The target is an RNA polymerase sigma-70 factor (ECF subfamily) from Algoriphagus boseongensis, possibly a single domain of it.

Target sequence: MDSMQQKDDQYYLEQTRKGDLQAFSVLVGKYEKMVFTLCLRMLKIREEAEEAAQDSFIKVYQHLSSFKGDSKFSTWLYKITYHECLGKLRKKKIHFELNEEITPEDENHIHWENGLEILVKEEREKAIRKAIESLSSNEAAVITLFYMDELSIKEISAITSLSESNIKVVLHRGRKNLTKTLLDLSEKKLVDIK

Starting nanobody, numbered sequentially along the chain: QVQLQESGGGLVQAGGSLRLSCAASRSINGFLSMNWYRQPPGMQRELVATIFSNDSIDYADSVKGRFTISRDRARNTVYLQMNSLKPEDTGVYYCNALRLRRDDSPSLLYWGQGTQVTVSS

Backbone model:
Amino acid sequence: MDSMQQKDDQYYLEQTRKGDLQAFSVLVGKYEKMVFTLCLRMLKIREEAEEAAQDSFIKVYQHLSSFKGDSKFSTWLYKITYHECLGKLRKKKIHFELNEEITPEDENHIHWENGLEILVKEEREKAIRKAIESLSSNEAAVITLFYMDELSIKEISAITSLSESNIKVVLHRGRKNLTKTLLDLSEKKLVDIK
Amino acid sequence: QVQLQESGGGLVQAGGSLRLSCAASRSINGFLSMNWYRQPPGMQRELVATIFSNDSIDYADSVKGRFTISRDRARNTVYLQMNSLKPEDTGVYYCNALRLRRDDSPSLLYWGQGTQVTVSS
């Protein structure tokens, strides 16, 4: 990936290792929206997502010496973030499993889309958010990493530990499910997945 | 908007102690970190101590074992207890907070105005 962001990251990482919190604040400012979005889509609760995002940046700062540069800084950051979110999901899942990937069945005959066309614009935004929320945490993570930060399937595999084959299936199914919902809404422009 | 107010600076003899306070105008539970910096005369500002929202703490090597950062969440205040002070600890001490952008705020970093610490031999 040929990104100016990778080159800028190296400079600010070096300054942060010297204890420069201003340099760290630049890295935080650059990635906080993506980190928060990933947390929110995995955890679904804003307060928990805020805590996970904070904990992710704290962990990055405190373990910066462990970052060897084998990958982009963003990949390493997102891996930390993904695992922070999984940890919070485990703590919430008392004795219940998150059932082996409860992917909404595509054959659901109740169509939310009809309600959206009747409702005004605020209800459309809620329905799009609800469609994203129906994804499992892994589906939400894969779709978010692929479409918002343009990560390769290989990079997503490194972050999530899912096989590339599984990632391709998740992308196909998630894209199909979201497209079905949005076609019924007639408003694809509002999709965060882009 | 976050306002930070430092207090507790002053003149002290070498070997003495001071306790700095930094009161925040908003709940400090939402901050990623609160930090103490110092600026020695004629030198650049340097990080001294950090306390993170998860209660982990980091110190500059030059102050480890002598300085203690702590927090009172109920009073929205962070403290720096400075013991065994040396003349090289002289400088203006600044409180600083780093938070994630949660609204339309233009800044992630907030600075206090500083408090003078002078350590005489």

All structures and binding outcomes here are computed predictions, not measurements.

The predicted binding outcome for R101F+R102G, compared with the starting design, is a large loss. These CDR3 arginines form salt bridges with the target's Glu32 and Glu50, and without them no reliable pose emerges. The lost charge pairing may contribute, but the substitutions cannot be judged separately. The start remains the running best.

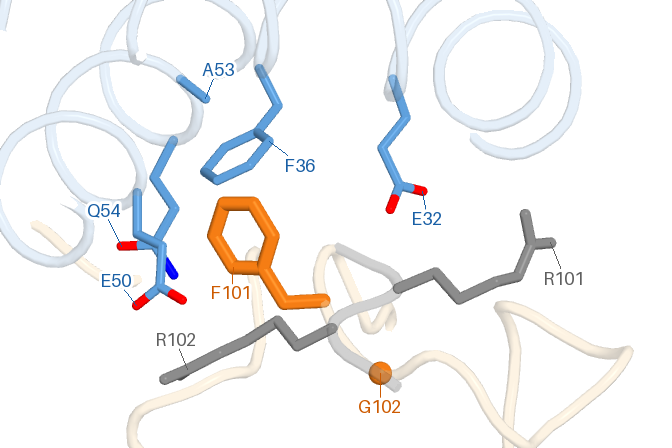
R101F+R102G near the target's Glu32, Phe36 and Glu50, with old side chains gray, new ones orange and target residues blue. Throughout, dashed lines are the polar contacts of just the one model drawn; some don't hold up in repeat predictions, and the text doesn't count them.

S56T+L100F yields a binder predicted to grip the target more firmly, and it becomes the running best. In CDR2, Thr56 keeps serine's hydrogen bond to the target's Gln62. In CDR3, Phe100 retains leucine's contacts with target Ala53, Gln54 and Phe57 and adds Glu32, while the binder's Arg101 turns from Glu32 to Glu50, close to the target's Arg46. Broader packing may help, though neither substitution is tested alone.

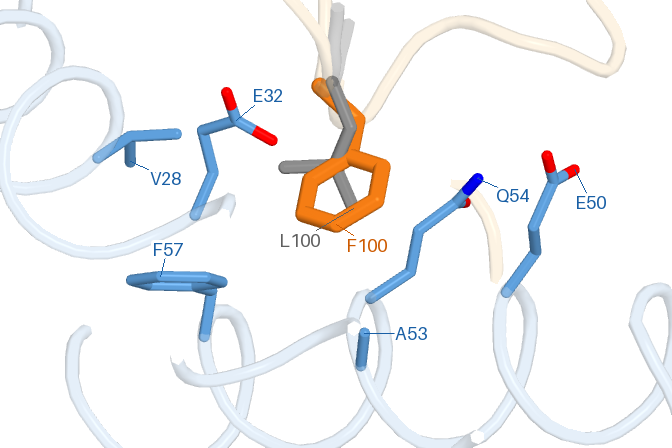
L100F among the target's Glu32, Ala53, Gln54 and Phe57.

For N29H+R102K, the prediction is essentially no change from the running best, which stays. CDR1 position 29 has no lasting target contact as either asparagine or histidine. The binder's Arg102 by now only brushes target Gly29 and Glu32, so little is lost when lysine makes no stable contact.

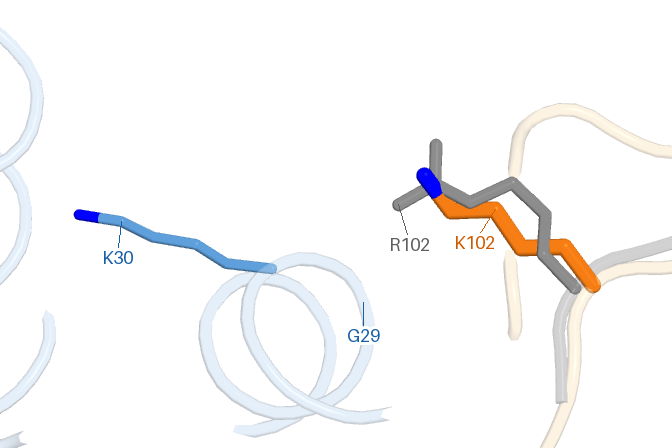
R102K beside the target's Gly29 and Lys30.

With T50Y+N54I, predicted binding weakens sharply, and the mutant is set aside. In CDR2, Thr50 grazes the target's Leu21 and Asn54 rests against its Ile58. A bulky tyrosine might crowd the interface, but the mutant has no dependable pose in which to check.

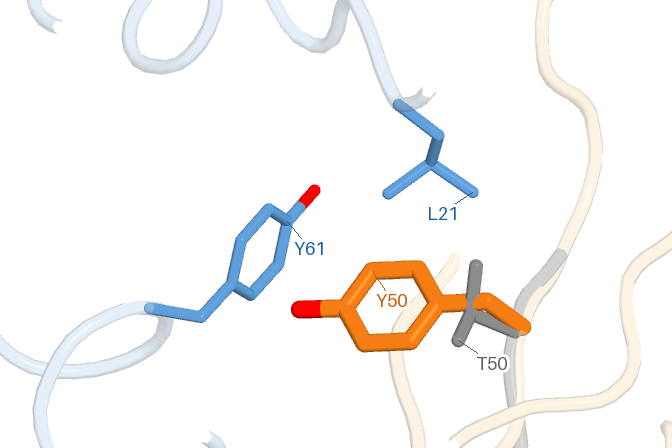
T50Y laid onto the earlier pose, near the target's Leu21 and Tyr61.

Against the running best, the computed outcome for L98D+F100P is a heavy loss, with no convincing pose. The binder's Leu98 lies against target Phe24 and Ser25, where a carboxylate would probably be costly to bury. Proline at 100 removes the aromatic ring and constrains CDR3. Either could be responsible, and neither is kept.

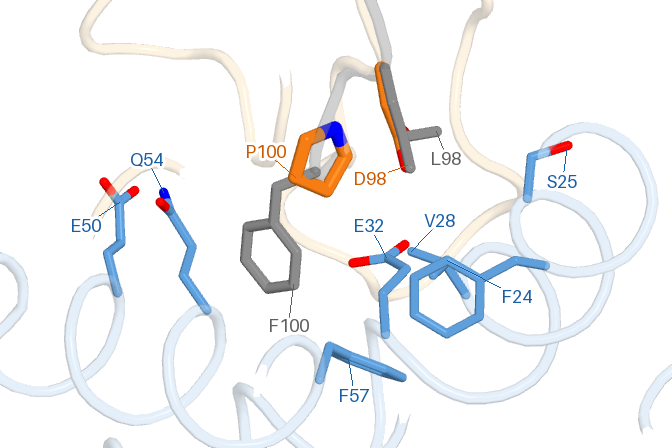
L98D+F100P laid onto the earlier pose, with the target's Phe24, Ser25, Gln54 and Phe57.

L32I+F100Y gives a binder expected to hold the target less firmly, so it is dropped. Leu32 in CDR1 touches target Phe24, Gln54, Phe57 and Ile58, whereas isoleucine reaches only Val28 and Phe57. The binder's Tyr100 trades contact with Glu32 for Glu50, and its framework Leu47 leaves the target's Leu21. Isoleucine's branching close to the backbone may fit poorly, although the tyrosine could also contribute.

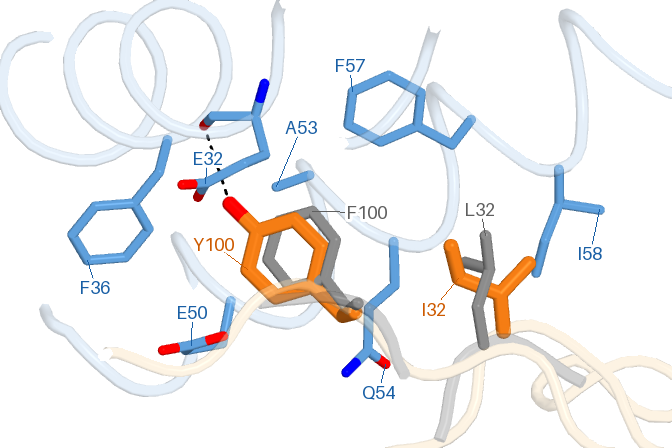
L32I+F100Y with the target's Glu50, Gln54, Phe57 and Ile58.

The prediction for N29S+L109M is an improvement on the running best, and both substitutions carry forward. The binder's Ser29 just reaches target Gln54, which asparagine did not. In CDR3, Met109 keeps leucine's contacts with target Gln22 and Ser25 and adds Leu21, as framework Tyr37 loses it. The longer, flexible side chain plausibly suits this hydrophobic spot, but its share is not isolated.

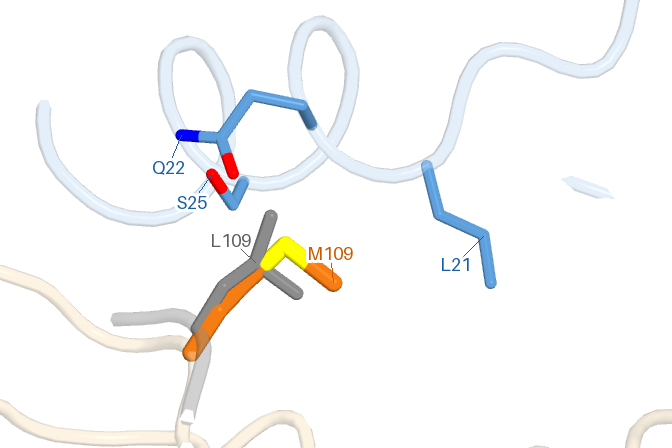
L109M against the target's Leu21, Gln22 and Ser25.

With N54D+T56S, modelled binding falls steeply and no clear pose forms, so the running best stands. Ser56 already bonded to the target's Gln62 in the starting design, making Asp54 the likelier cause. It would put a negative charge against the target's hydrophobic Ile58 and near its acidic Asp55.

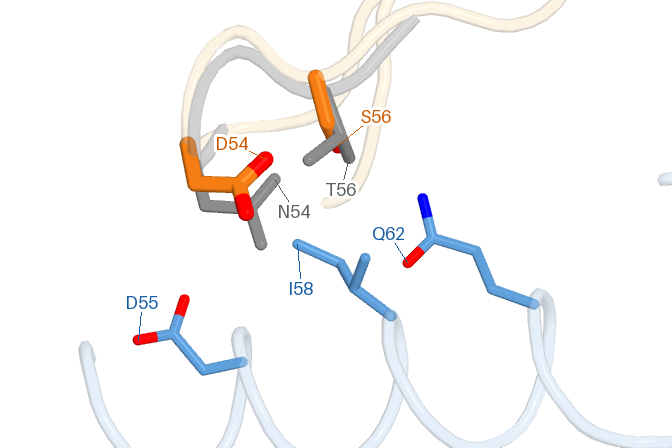
N54D+T56S laid onto the earlier pose, beside the target's Asp55, Ile58 and Gln62.

The predicted outcome for F100L+R102T, relative to the running best, is a wash, and the mutant is not adopted. Leucine keeps target Ala53, Gln54 and Phe57 but gives up Glu32 and Phe36, both touched by the ring at this stage. Threonine, replacing a barely engaged arginine, meets target Phe36 and hydrogen-bonds to Arg46 and Glu50. These changes may offset each other.

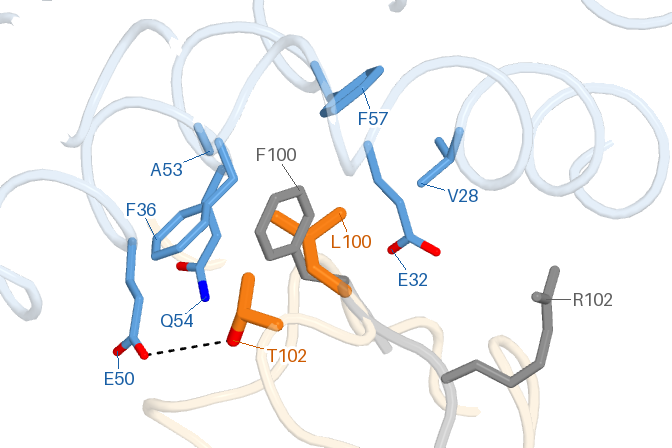
F100L+R102T with the target's Glu32, Phe36, Glu50 and Phe57.

F100L+R102G produces a binder predicted to grip about as firmly as the running best, which is retained. Leucine gives up the same contacts, and glycine merely skims the target's Glu32, though the binder's Arg101 gains a hydrogen bond to the target's Gly29 backbone. Threonine's bonds thus seem dispensable, and any advantage of phenylalanine over leucine looks modest here.

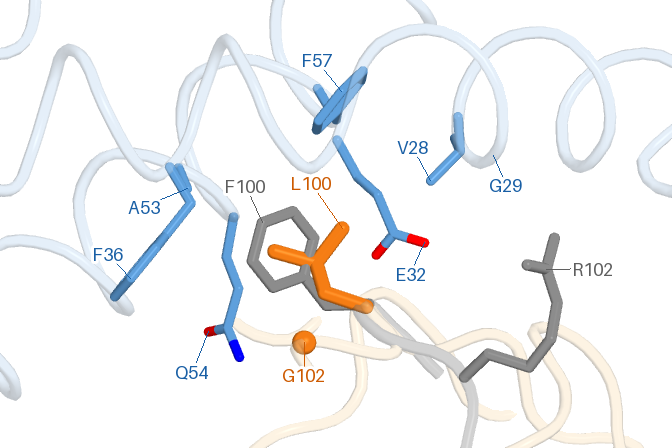
F100L+R102G with the target's Gly29, Glu32, Phe36 and Phe57.

For D58S+L98V, the model predicts a regression, and neither substitution is kept. Serine loses the faint contact between CDR2's Asp58 and the target's Tyr61. Valine at 98 loses target Phe24 and scarcely reaches Ser25, while the binder's Leu108 and Met109 slip off Val28 and Ser25, respectively. Valine is probably too short to support this stretch of packing.

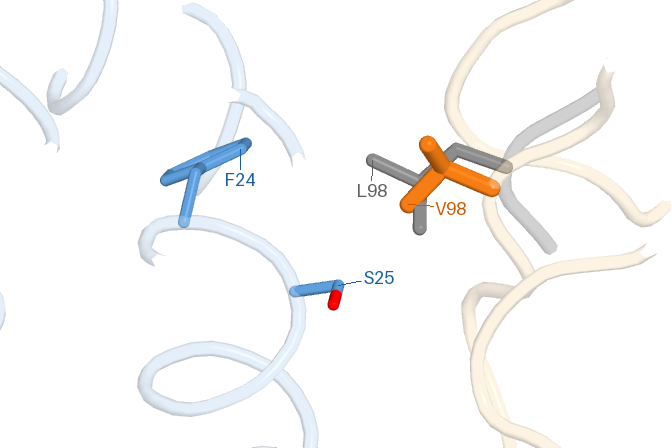
L98V next to the target's Phe24 and Ser25.

With F52Q+F100P, predicted binding weakens greatly, leaving no credible pose and the running best unchanged. The binder gives up two rings: Phe52 in CDR2, which covers target Ile58 and Tyr61, and Phe100. Both mutants with Pro100 lose their pose, which casts suspicion on proline without clearing the polar glutamine.

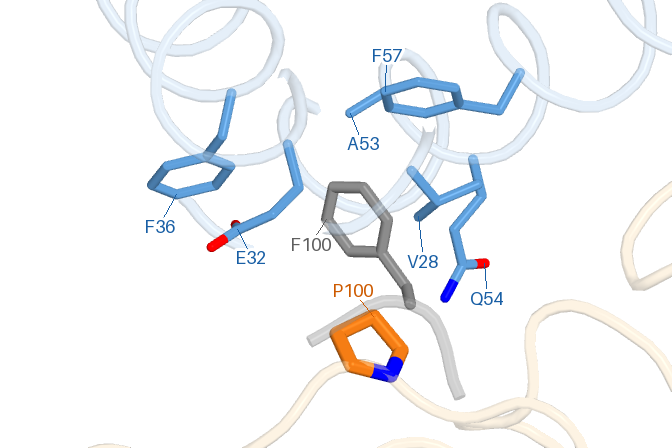
F100P laid onto the earlier pose, among the target's Glu32, Phe36, Gln54 and Phe57.

Set against the running best, N54I+F100W is a predicted loss and is discarded. The binder's Ile54 contacts target Ile58 as asparagine did, which points toward Tyr50 in the earlier T50Y+N54I result. Tryptophan keeps all of phenylalanine's partners and adds target Glu50, while the binder's Leu32 shifts from Phe24 to Val28. The contacts do not clearly explain the loss.

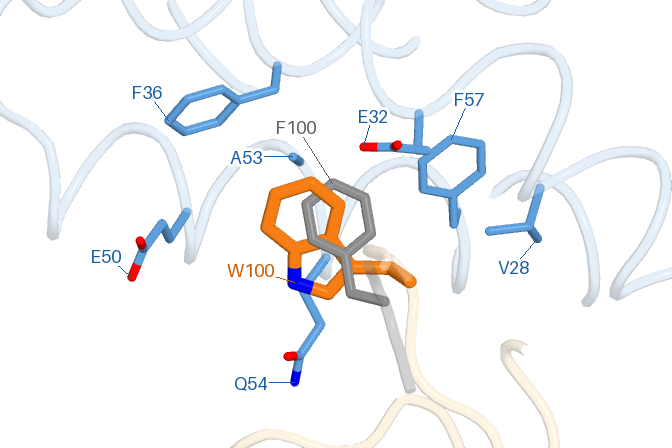
F100W among the target's Phe36, Glu50, Gln54 and Phe57.

T56Y+R102Y yields a binder expected to hold about as well as the running best, which it does not replace. Tyr56 exchanges the hydrogen bond to target Gln62 for packing against Tyr61 and Gln62, and the previously loose position 102 now meets target Phe36 and Glu50. The binder's Leu32 and Leu108 lose Phe24 and Val28, respectively, perhaps cancelling any benefit.

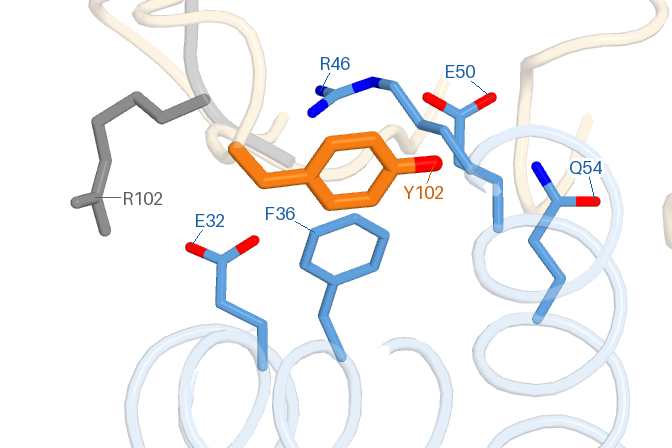
R102Y near the target's Phe36, Arg46 and Glu50, with the old binder laid onto the new pose.

The prediction for F100L+R101F is a step back from the running best, which stays. Leu100 again loses target Glu32 and Phe36. Phe101 lies against target Phe36 and Glu50, giving up arginine's packing on Glu32 and its salt bridges to both glutamates. Since two earlier mutants tolerate F100L, Phe101 is the likelier cause, perhaps because neither position now holds Glu32.

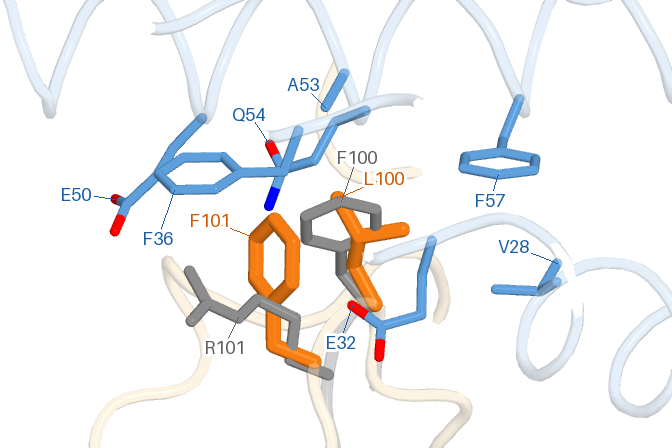
F100L+R101F with the target's Glu32, Phe36, Glu50 and Phe57.

With R101L+D103E, predicted binding improves, and this mutant becomes the running best. CDR3 position 103 has no lasting target contact before or after, which suggests that leucine matters more. Leu101 forgoes the salt bridges, but packs against target Glu32 and Phe36, bonds to Glu32 through its backbone, and removes a positive charge near the target's Arg46. Phe101 also removed that charge, so fit probably counts as well.

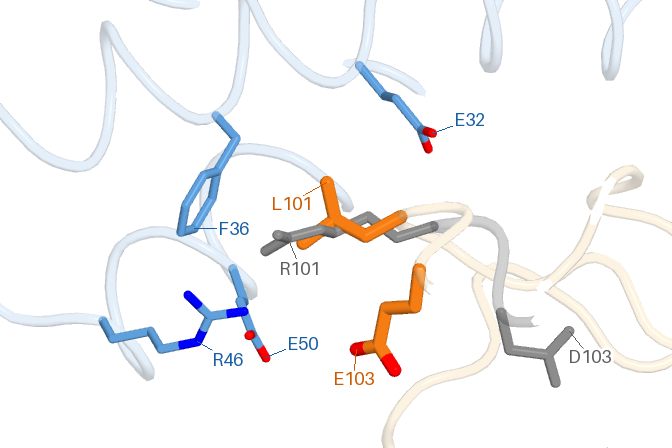
R101L+D103E near the target's Glu32, Phe36, Arg46 and Glu50.

The computed outcome for S29G+L101D, compared with the running best, is a large loss, and the mutant is rejected. Glycine grazes target Gln54 just as serine does. Asp101 loses leucine's packing and backbone bond, keeping only slight contact with target Glu32. The pose shifts, and the binder's Leu32 and Leu108 both leave Val28. Repulsion from the target's Glu32 and Glu50 is a plausible cause.

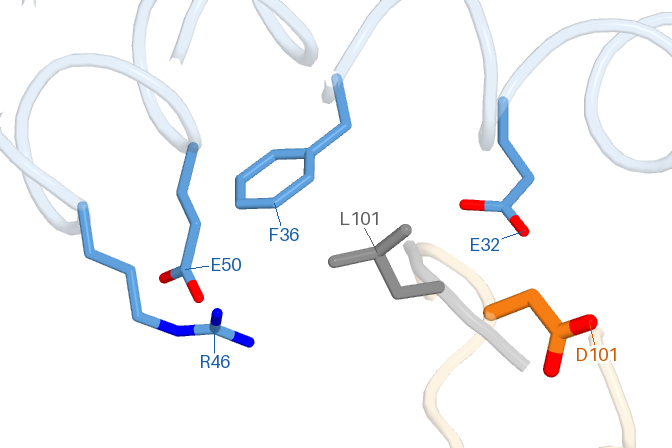
L101D near the target's Glu32, Phe36 and Glu50.

L98V+L108Y gives a binder predicted to grip less firmly, so it is not taken forward. Val98 again loses the target's Phe24. In CDR3, Tyr108 abandons leucine's partners, target Val28 and Glu32, for Ser25, Val26 and Gly29. A new salt bridge from the binder's Arg99 to Glu32 evidently does not compensate. Both L98V mutants fare worse, so tyrosine's own effect is uncertain.

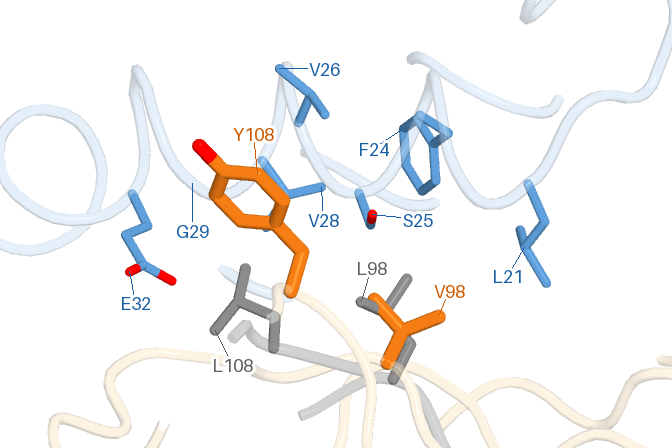
L98V+L108Y along the target's Phe24, Ser25, Val26, Val28 and Gly29.

The best design overall carries N29S+S56T+L100F+R101L+D103E+L109M. It is predicted to bind far better than the start, with a confidently modelled interface.

Final sequence: QVQLQESGGGLVQAGGSLRLSCAASRSISGFLSMNWYRQPPGMQRELVATIFSNDTIDYADSVKGRFTISRDRARNTVYLQMNSLKPEDTGVYYCNALRFLREDSPSLMYWGQGTQVTVSS

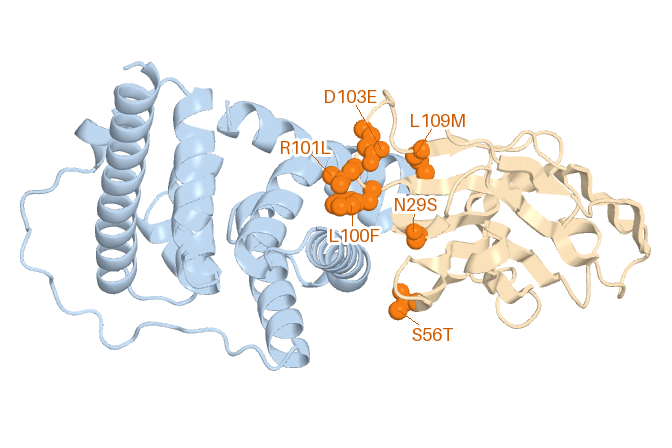
The final complex, with the target pale blue, the binder pale orange and side chains that differ from the start as orange spheres.

The predictions favor a binder that covers this helical surface with well-fitted hydrophobic side chains. Binder Leu32 and Leu98 cover the target's Phe24, with Leu32 extending to Phe57 and Ile58. Phe100 spans target Phe36, Ala53, Gln54 and Phe57, though leucine can serve there. Leu101 and Leu108 flank the target's Glu32, Phe52 covers its Ile58 and Tyr61, and Met109 joins Asn35 and Leu47 around its Leu21. Small polar residues suit CDR2, where Ser53 and Thr56 hydrogen-bond to target Gln54 and Gln62. Binder position 102 accepts varied side chains, and the starting salt bridges appear dispensable.

The predictions disfavor aspartate at binder positions 54, 98 and 101, proline at 100, shortening Leu98, and isoleucine at 32. Larger rings are no sure gain, since mutants with Tyr50, Tyr100, Trp100, Phe101 or Tyr108 all fare worse. Because every substitution comes paired with another, these preferences remain inferences.